# Fitting a helical minibinder to an orchid lectin domain

The binder covers a patch of short strands and adjoining loops on a bulb-type lectin domain-containing protein from Epidendroideae. Aromatic side chains lie exposed on this surface, among charged residues and backbone groups open to hydrogen bonding.

Target sequence: MASFFSSSSSATILLLLTLGLTTSYLSTLAAANNRLNTGESLHAFESLSYGQYVLLLRKHCLLFFENGNTEIWKVEGEGLFCTLTMQSDGNLVMHEGTDPNGKVVWASNTYQPNPTNDYYLLVTNQVAIYDGQNNAIWVNGNKVVR

Starting minibinder, 81 residues: DELRRRIRELLNEISKKIRREPELKSEEMIELLFEVAEVIEKSEDKEDAFRLARAFLRYVRGEEGGEEDFRRVYEEVRRRV

The predicted pose of the binder on its target:
């Protein structure tokens, strides 16, 4: 009957091996902690970062993009706190509250007429929205004009 | 620089834990997160900010003695802000 706990010990060893793989995966996620995929949200006091470049959602619906201590771009919304969501229609929307269905406080206004549901927000030396073919459609507050 | 990055990572972890767990997700806990995050943001001493973020994470994880340690660290850091 100790085999169940030996199986637990084997699962612990397997977990440690997958933690080795997960450590590599978590390192990838730490590097990818600069991206917001379609359907994902950034909540109040959360951030995306790439080196010293940080997109931070602060109290009172204040969205800041900065390099170290140098502000690059910001949104000053109204409300106690907001949720920022990368939507399937290509629009990046900040809603009041904890859910992505509240009152709209701000939007990038990057609706796509034929959405592909694979847009992403990426933080590098700029904050940008890309389509599924990796074309930028919005950079640092401005739509990309073709 | 490195310390500020670690503080942001701690705040991301704290936020995810509070929002993911129904027992923690409450208006009171979100308000506390806001209060703590504001004190961290205002703190010019980033070692203080780091101590506070770590103490808060231990508290939200339910670690033994975490609530008392968190309250003590919070008052110490807030008083210096």
């Amino acid at each position: 009957m100790a085999s169940f706990f030996s199986s637990s010990s084997s699962a612990t060893i397997l977990l440690l091996l997958t933690l080795g793989l997960t450590t590599s995966y978590l390192s990838t996620l730490a590097a990818a902690n600069n991206r917001l995929n379609t359907g994902e949200s950034l909540h109040a006091f959360e951030s995306l970062s790439y080196g010293q470049y940080v997109l931070l959602l602060r109290k009172h619906c204040l969205l800041f993009f900065e390099n170290g201590n140098t502000e690059i771009w910001k949104v000053e919304g109204e409300g106690l706190f907001c949720t920022l969501t990368m939507q399937s229609d290509g629009n990046l929307v900040m809603h009041e509250g904890t859910d992505p269905n509240g009152k709209v406080v701000w939007a990038s206004n990057t609706y796509q007429p034929n959405p592909t549901n694979d847009y992403y927000l990426l933080v590098t030396n700029q904050v940008a929205i890309y389509d599924g073919q990796n074309n930028a459609i919005w950079v640092n507050g401005n739509k990309v004009v073709r | 620089d490195e310390l500020r990055r670690r503080i942001r990572e701690l705040l991301n972890e704290i936020s995810k834990k509070i929002r993911r767990e129904p027992e923690l997700k409450s208006e009171e806990m979100i308000e506390l997160l806001f209060e703590v995050a504001e004190v961290i943001e205002k703190s010019e001493d980033k070692e203080d900010a780091f101590r506070l973020a770590r103490a808060f994470l231990r508290y939200v994880r339910g670690e033994e003695g975490g609530e008392e340690d968190f309250r003590r660290v919070y008052e110490e850091v807030r008083r210096r802000v």

At the start, two binder helices share the patch. On helix 1, Arg4 hydrogen-bonds to target Asn69, Arg8 lies against target Val54, Asn12 bonds to the backbone of target Ser47, Ser15 bonds to target Glu46, and Arg19 rests on target His43. On helix 2, Phe34 sits among target Ala44, Phe45 and Phe81, and Ala37 also touches target Phe45. Binder Glu38 and Glu41 form salt bridges with target Lys59 and Arg58, respectively.

All structures and outcomes here are computed rather than measured. Each variant is built on the baseline, the best design so far, and compared with it.

## F34Y

F34Y is likely, by prediction, to be highly beneficial for binding relative to the starting design. The new tyrosine on helix 2 keeps the ring's contacts with target Ala44, Phe45 and Phe81 and extends to target Thr98, while binder Glu38 settles against target Lys59. The hydroxyl plausibly suits the polar rim of this greasy patch. Tyr34 enters the baseline.

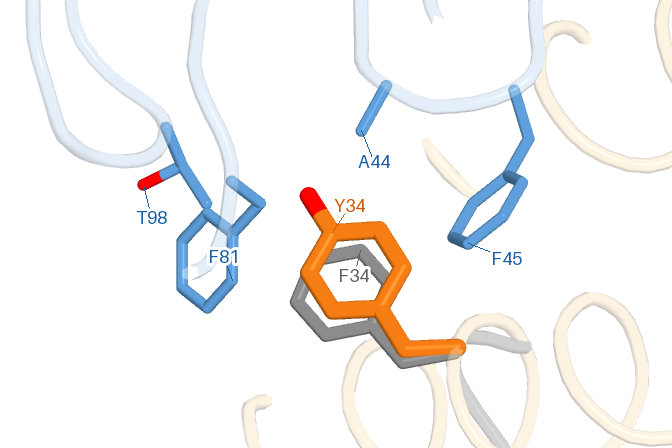
F34Y beside target Ala44, Phe45, Phe81 and Thr98 (blue), with the old side chain gray, the new one orange and the old binder laid onto the new pose. Here and below, any dashes link polar atoms that lie close in one sampled model; only those that persist from model to model count as bonds in the text.

## S15A

As a result of S15A, predicted affinity drops sharply. Binder Ser15, on helix 1, both touches and hydrogen-bonds to target Glu46, and with alanine there the binder cannot be placed reliably. Only a hydroxyl has gone, which suggests that its bond to the carboxylate helps anchor the helix. Ser15 stays.

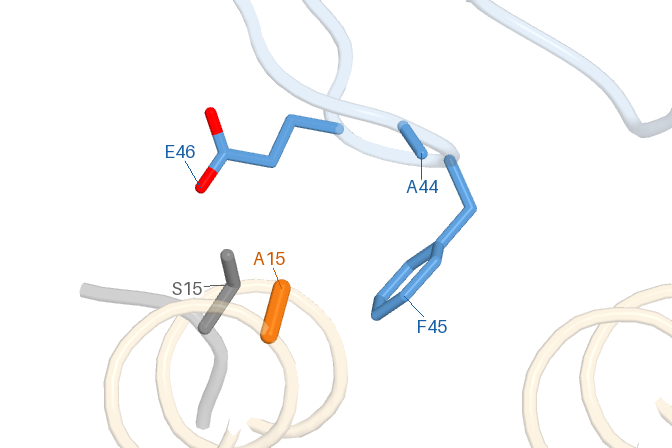
S15A with target Ala44, Phe45 and Glu46.

## R19W/E21D

Think of R19W/E21D as roughly neutral for predicted binding. On helix 1, Arg19 rests on target His43 and, in this baseline, pairs with target Glu46. Tryptophan gives up that salt bridge but spans target His43 and Thr98. Binder loop residue 21 makes no lasting contact as either acid.

Elsewhere, binder Ser15 bonds to the backbone of target Ala44 and binder Lys16 engages target Asn33 and Glu46, but the packing gained with F34Y disappears. Gains and losses seem to cancel, and neither swap is kept.

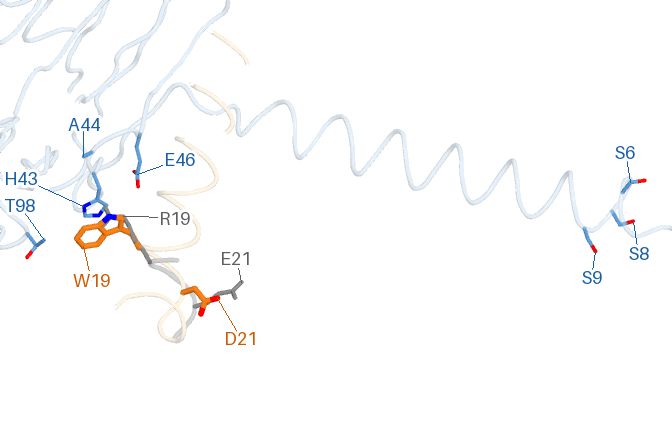
R19W/E21D with target residues including His43, Ala44, Glu46 and Thr98.

## D1L/Y34M

With D1L/Y34M in place, the modelled binder appears to fall far short of the baseline. It finds no convincing position on the target. Asp1, at the binder's tip, only grazes target Gln52, whereas binder Tyr34 lies in the aromatic patch. Trading that ring for a flexible methionine is the likelier cause, although the swaps are not separated. Both are dropped.

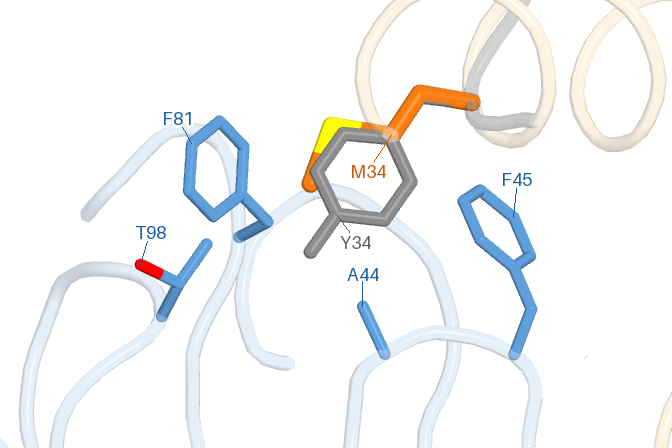
Y34M laid onto the earlier design's pose, with target Ala44, Phe45, Phe81 and Thr98.

## Y34R

Modelling suggests that, upon Y34R, the binder loses much of its affinity. Tyrosine's contacts with target Ala44, Phe45, Phe81 and Thr98 give way to an uncertain placement of the whole binder. A long, charged side chain is presumably a poor substitute for a rigid ring on this largely nonpolar surface. The baseline keeps Tyr34.

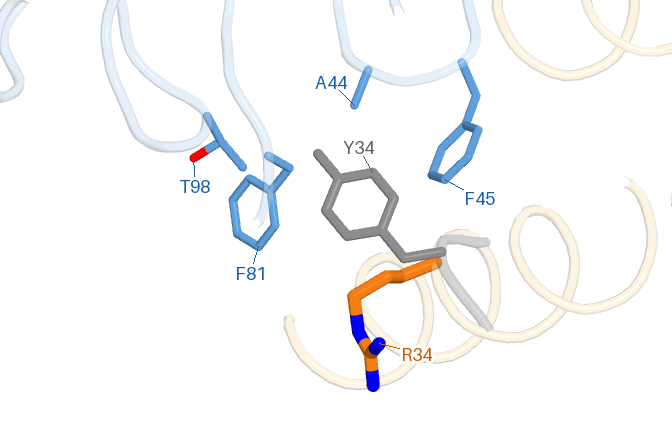
Y34R superposed on the earlier design's pose, near target Ala44, Phe45, Phe81 and Thr98.

## K17A

Predicted binding after K17A is much weaker. Lys17, on helix 1, has no persistent partner on the target, yet the alanine variant has no well-defined binding mode. The contacts do not explain this result, and the lysine stays.

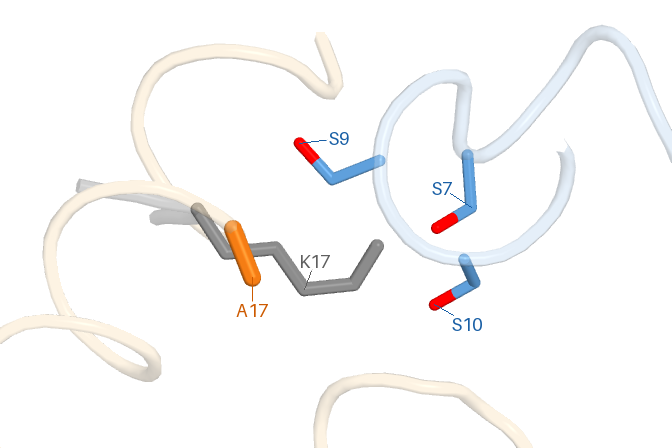
K17A laid onto the earlier design's pose, with target Ser7, Ser9 and Ser10.

## E9D/E21R

E9D/E21R is predicted to be strongly detrimental to binding relative to the baseline. Neither binder position, 9 in helix 1 or 21 in the loop, holds onto the target before or after, so the contacts offer no explanation. Aspartate is a poorer helix former than glutamate, and E21R reverses a charge; either could act indirectly. The pair is discarded.

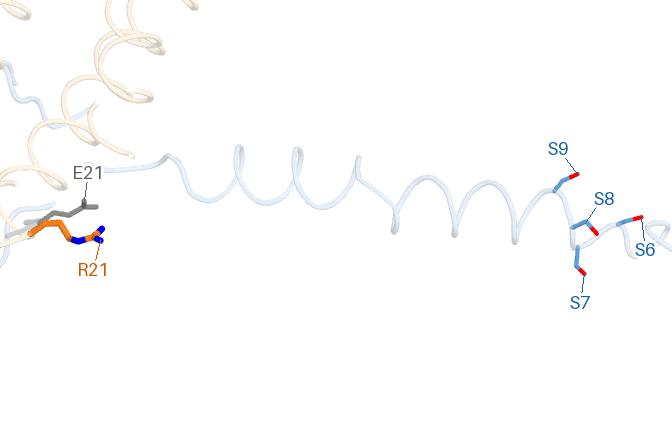
E21R with target Ser6, Ser7, Ser8 and Ser9.

## I30H/A37F

As a result of I30H/A37F, computed affinity falls steeply. Both helix 2 positions actually touch more of the target. Ile30 only brushes target Thr98, whereas histidine lies on target Phe81, and Phe37 reaches beyond target Phe45 to Leu56 and Arg58.

The binder moves, however, and its Tyr34 leaves target Ala44 and Thr98 for Lys59 and the Leu80 backbone. Bulk at position 37 may push the helix out of its seat, though His30 could share the blame. New contacts need not mean a better fit, and neither swap is kept.

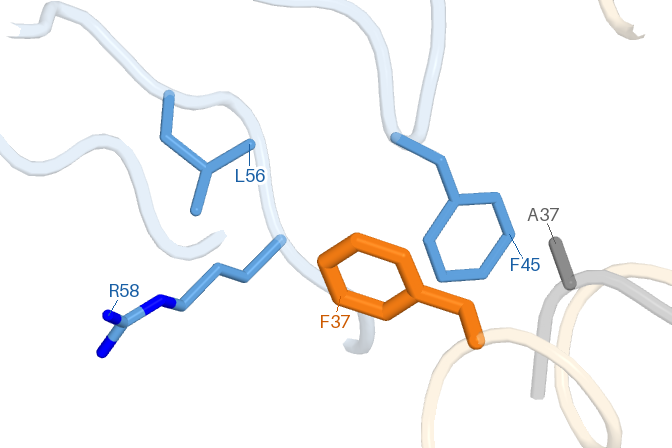
A37F with target Phe45, Leu56 and Arg58.

## R19F

Think of R19F as an upgrade to predicted binding. Phenylalanine surrenders arginine's salt bridge to target Glu46, keeps target His43 and adds target Thr98. Binder Asn12 and Lys16 now lean on target Glu46, and binder Ser15 bonds to the target's Ala44 backbone, although Tyr34 and Glu38 lose their packing against target Thr98 and Lys59.

A compact ring may suit this spot better than a flexible cation. Tryptophan, tried alongside E21D, makes similar contacts without the benefit, so contacts alone do not explain the difference. Phe19 joins Tyr34 in the baseline.

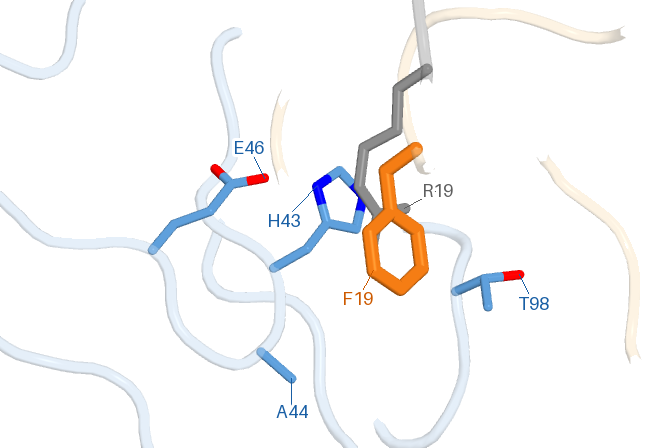
R19F with target His43, Ala44, Glu46 and Thr98.

## F19H/Y34L

With F19H/Y34L in place, the binder is expected to underperform the baseline by a wide margin. In this baseline, Tyr34 touches target Ala44, Phe45, Lys59 and Phe81 and bonds to the target's Leu80 backbone; leucine retains only Phe81. Binder His19 holds target His43 but misses Thr98.

The binder shifts, losing the bond from its Ser15 to target Glu46 and a salt bridge from its Lys25 to target Asp99. Shrinking both side chains probably leaves too little surface to hold it in register. The baseline is unchanged.

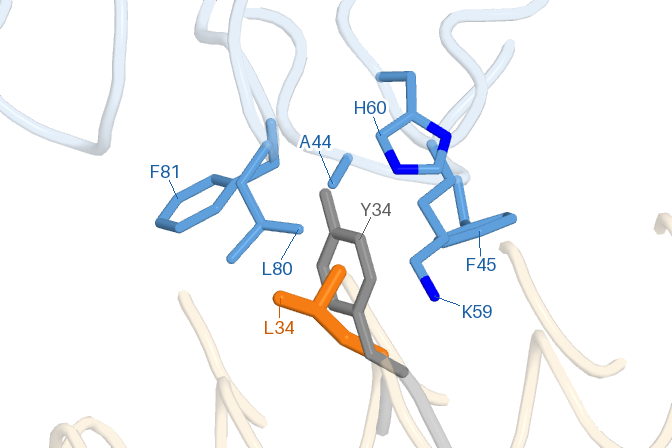
Y34L with target Ala44, Phe45, Lys59, His60, Leu80 and Phe81.

## A37T/E41M

Modelling suggests that A37T/E41M costs the binder a great deal of affinity. On helix 2, threonine touches target Phe45 as alanine does, while Met41 lies on that ring in place of glutamate's salt bridge, here with target Lys59. The binder slides, and its Phe19 moves off target Thr98 onto Ala44 and Phe81. The lost charge pair or crowding by the branched threonine could be responsible. Neither swap goes forward.

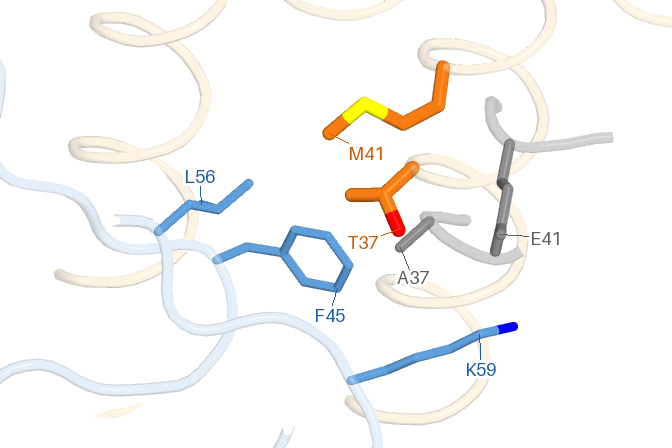
A37T/E41M with target Phe45, Leu56 and Lys59.

## K16L/R20E

Computed binding after K16L/R20E is far weaker. On helix 1, Lys16 bonds to target Asn33 and lies along target Glu46, while Arg20 bonds to the target's Ser41 backbone and pairs with the same Glu46. The variant has no dependable docking position. Leucine's side chain cannot hydrogen-bond, and Glu20 would face a like charge, so both swaps may contribute. Both are dropped.

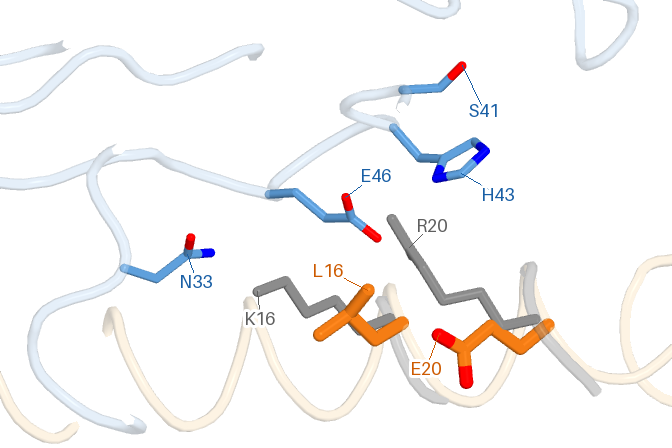
K16L/R20E with target Asn33, Ser41, His43 and Glu46.

## L33Y/A37G

L33Y/A37G is predicted to be beneficial for binding relative to the baseline. On helix 2, Tyr33 keeps leucine's contact with target Phe45 and adds a hydrogen bond to the target's Ala44 backbone, while Gly37 nearly lets go of Phe45. Binder Leu11, Ile30 and Glu38 gain packing against target Phe45, Thr98 and Lys59, respectively, though the Asn12, Ser15 and Lys16 contacts acquired with R19F are lost.

Removing the methyl at position 37 may make room for this arrangement, but neither swap is tested alone. They enter the baseline together.

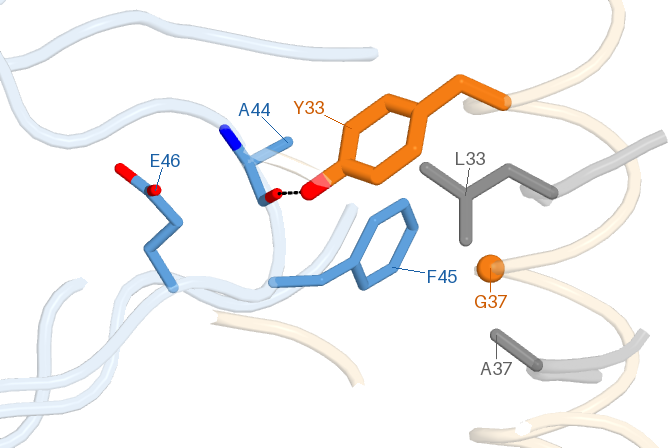
L33Y/A37G with target Ala44, Phe45 and Glu46.

## S15N

As a result of S15N, modelled affinity decreases greatly. Asparagine touches target His43 and Glu46 but fails to reproduce serine's hydrogen bond. The binder shifts, and its Glu41 loses packing against target Lys59. Together with S15A, this suggests that the site needs a short hydrogen-bond donor. Ser15 remains.

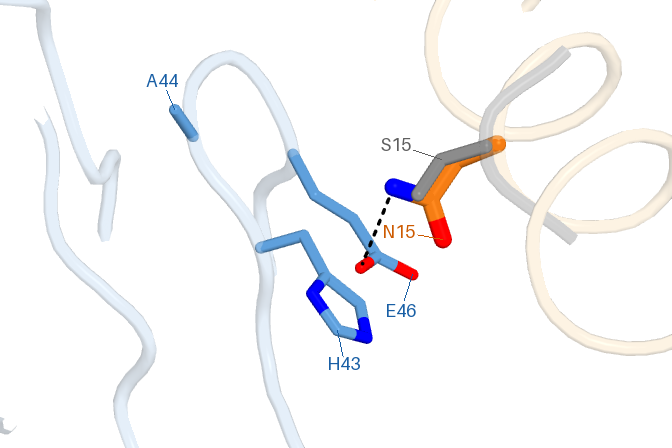
S15N with target His43, Ala44 and Glu46.

## Y34R next to Tyr33

Think of Y34R on this baseline as a downgrade to predicted binding. Tyr34 now touches target Ala44 and Phe81, and arginine keeps only Phe81. Binder Tyr33 spreads onto that ring, binder Arg4 bonds to target Asn69, and binder Lys42 no longer sits near the like charge of target Lys59. These adjustments may explain why the penalty is milder than before, but Tyr34 still stays.

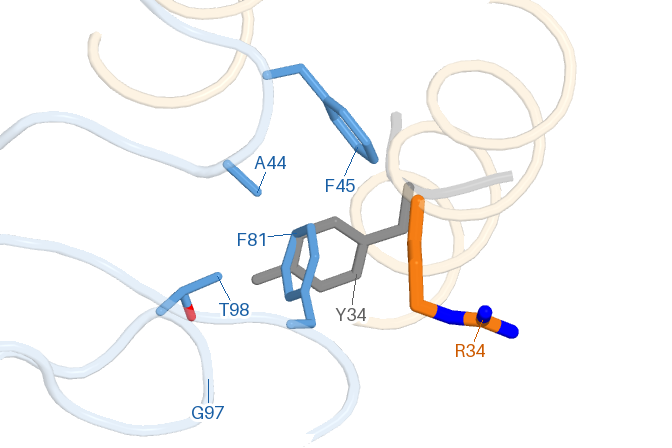
Y34R with target Ala44, Phe45, Phe81, Gly97 and Thr98.

## R8K

Binding after R8K is predicted to be much weaker. Lysine preserves both the charge and the helix 1 contact with target Val54, but binder Leu11 comes away from target Phe45. Arginine's longer reach and flat end may help seat the helix, although the contacts hardly account for so large a loss. Arg8 is retained.

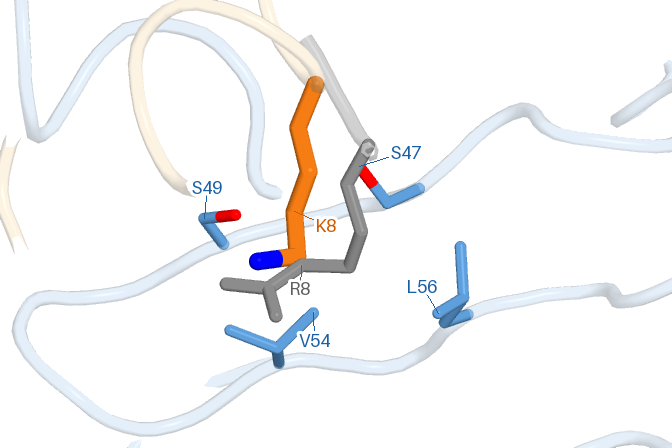
R8K with target Ser47, Ser49, Val54 and Leu56.

## The resulting design: R19F/L33Y/Y34 from F34Y/A37G

The best design overall carries R19F/L33Y/F34Y/A37G. Its interface is modelled with confidence, and it is predicted to bind far better than the starting design.

Final sequence: DELRRRIRELLNEISKKIFREPELKSEEMIELYYEVGEVIEKSEDKEDAFRLARAFLRYVRGEEGGEEDFRRVYEEVRRRV

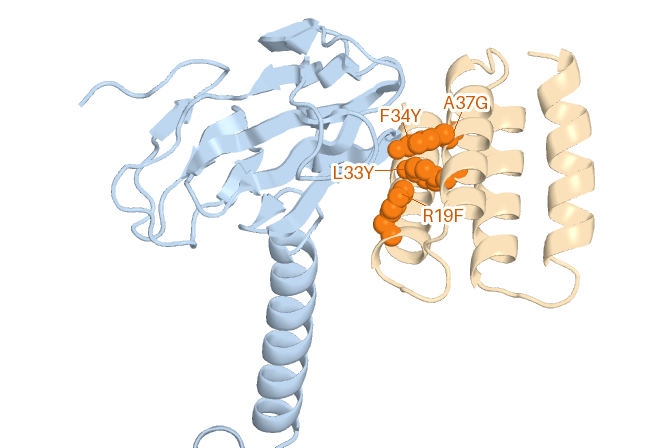
The whole final complex, with the target pale blue, the binder pale orange and the side chains that differ from the start as orange spheres.

## What this target wants from a binder

The predictions favor aromatic rings at the heart of the interface: binder Tyr34 against target Ala44 and Phe81, Phe19 against target His43 and Thr98, and Tyr33 on target Phe45 with a bond to the Ala44 backbone. Tyr33 is favored in the company of Gly37.

Around this core, they favor a serine at binder position 15 bonded to target Glu46, and an arginine at position 8 over target Val54. The best model also has binder Asn12 bonded to the target's Ser47 backbone, and the acidic Glu38 and Glu41 facing target Lys59 and Arg58.

The predictions argue against removing the ring at binder position 34, altering Ser15, or assuming that conservative or noncontacting swaps such as R8K and K17A are safe. More tentatively, because the evidence comes from paired swaps, they disfavor extra bulk at binder position 37 and loss of the charges at 16, 20 and 41.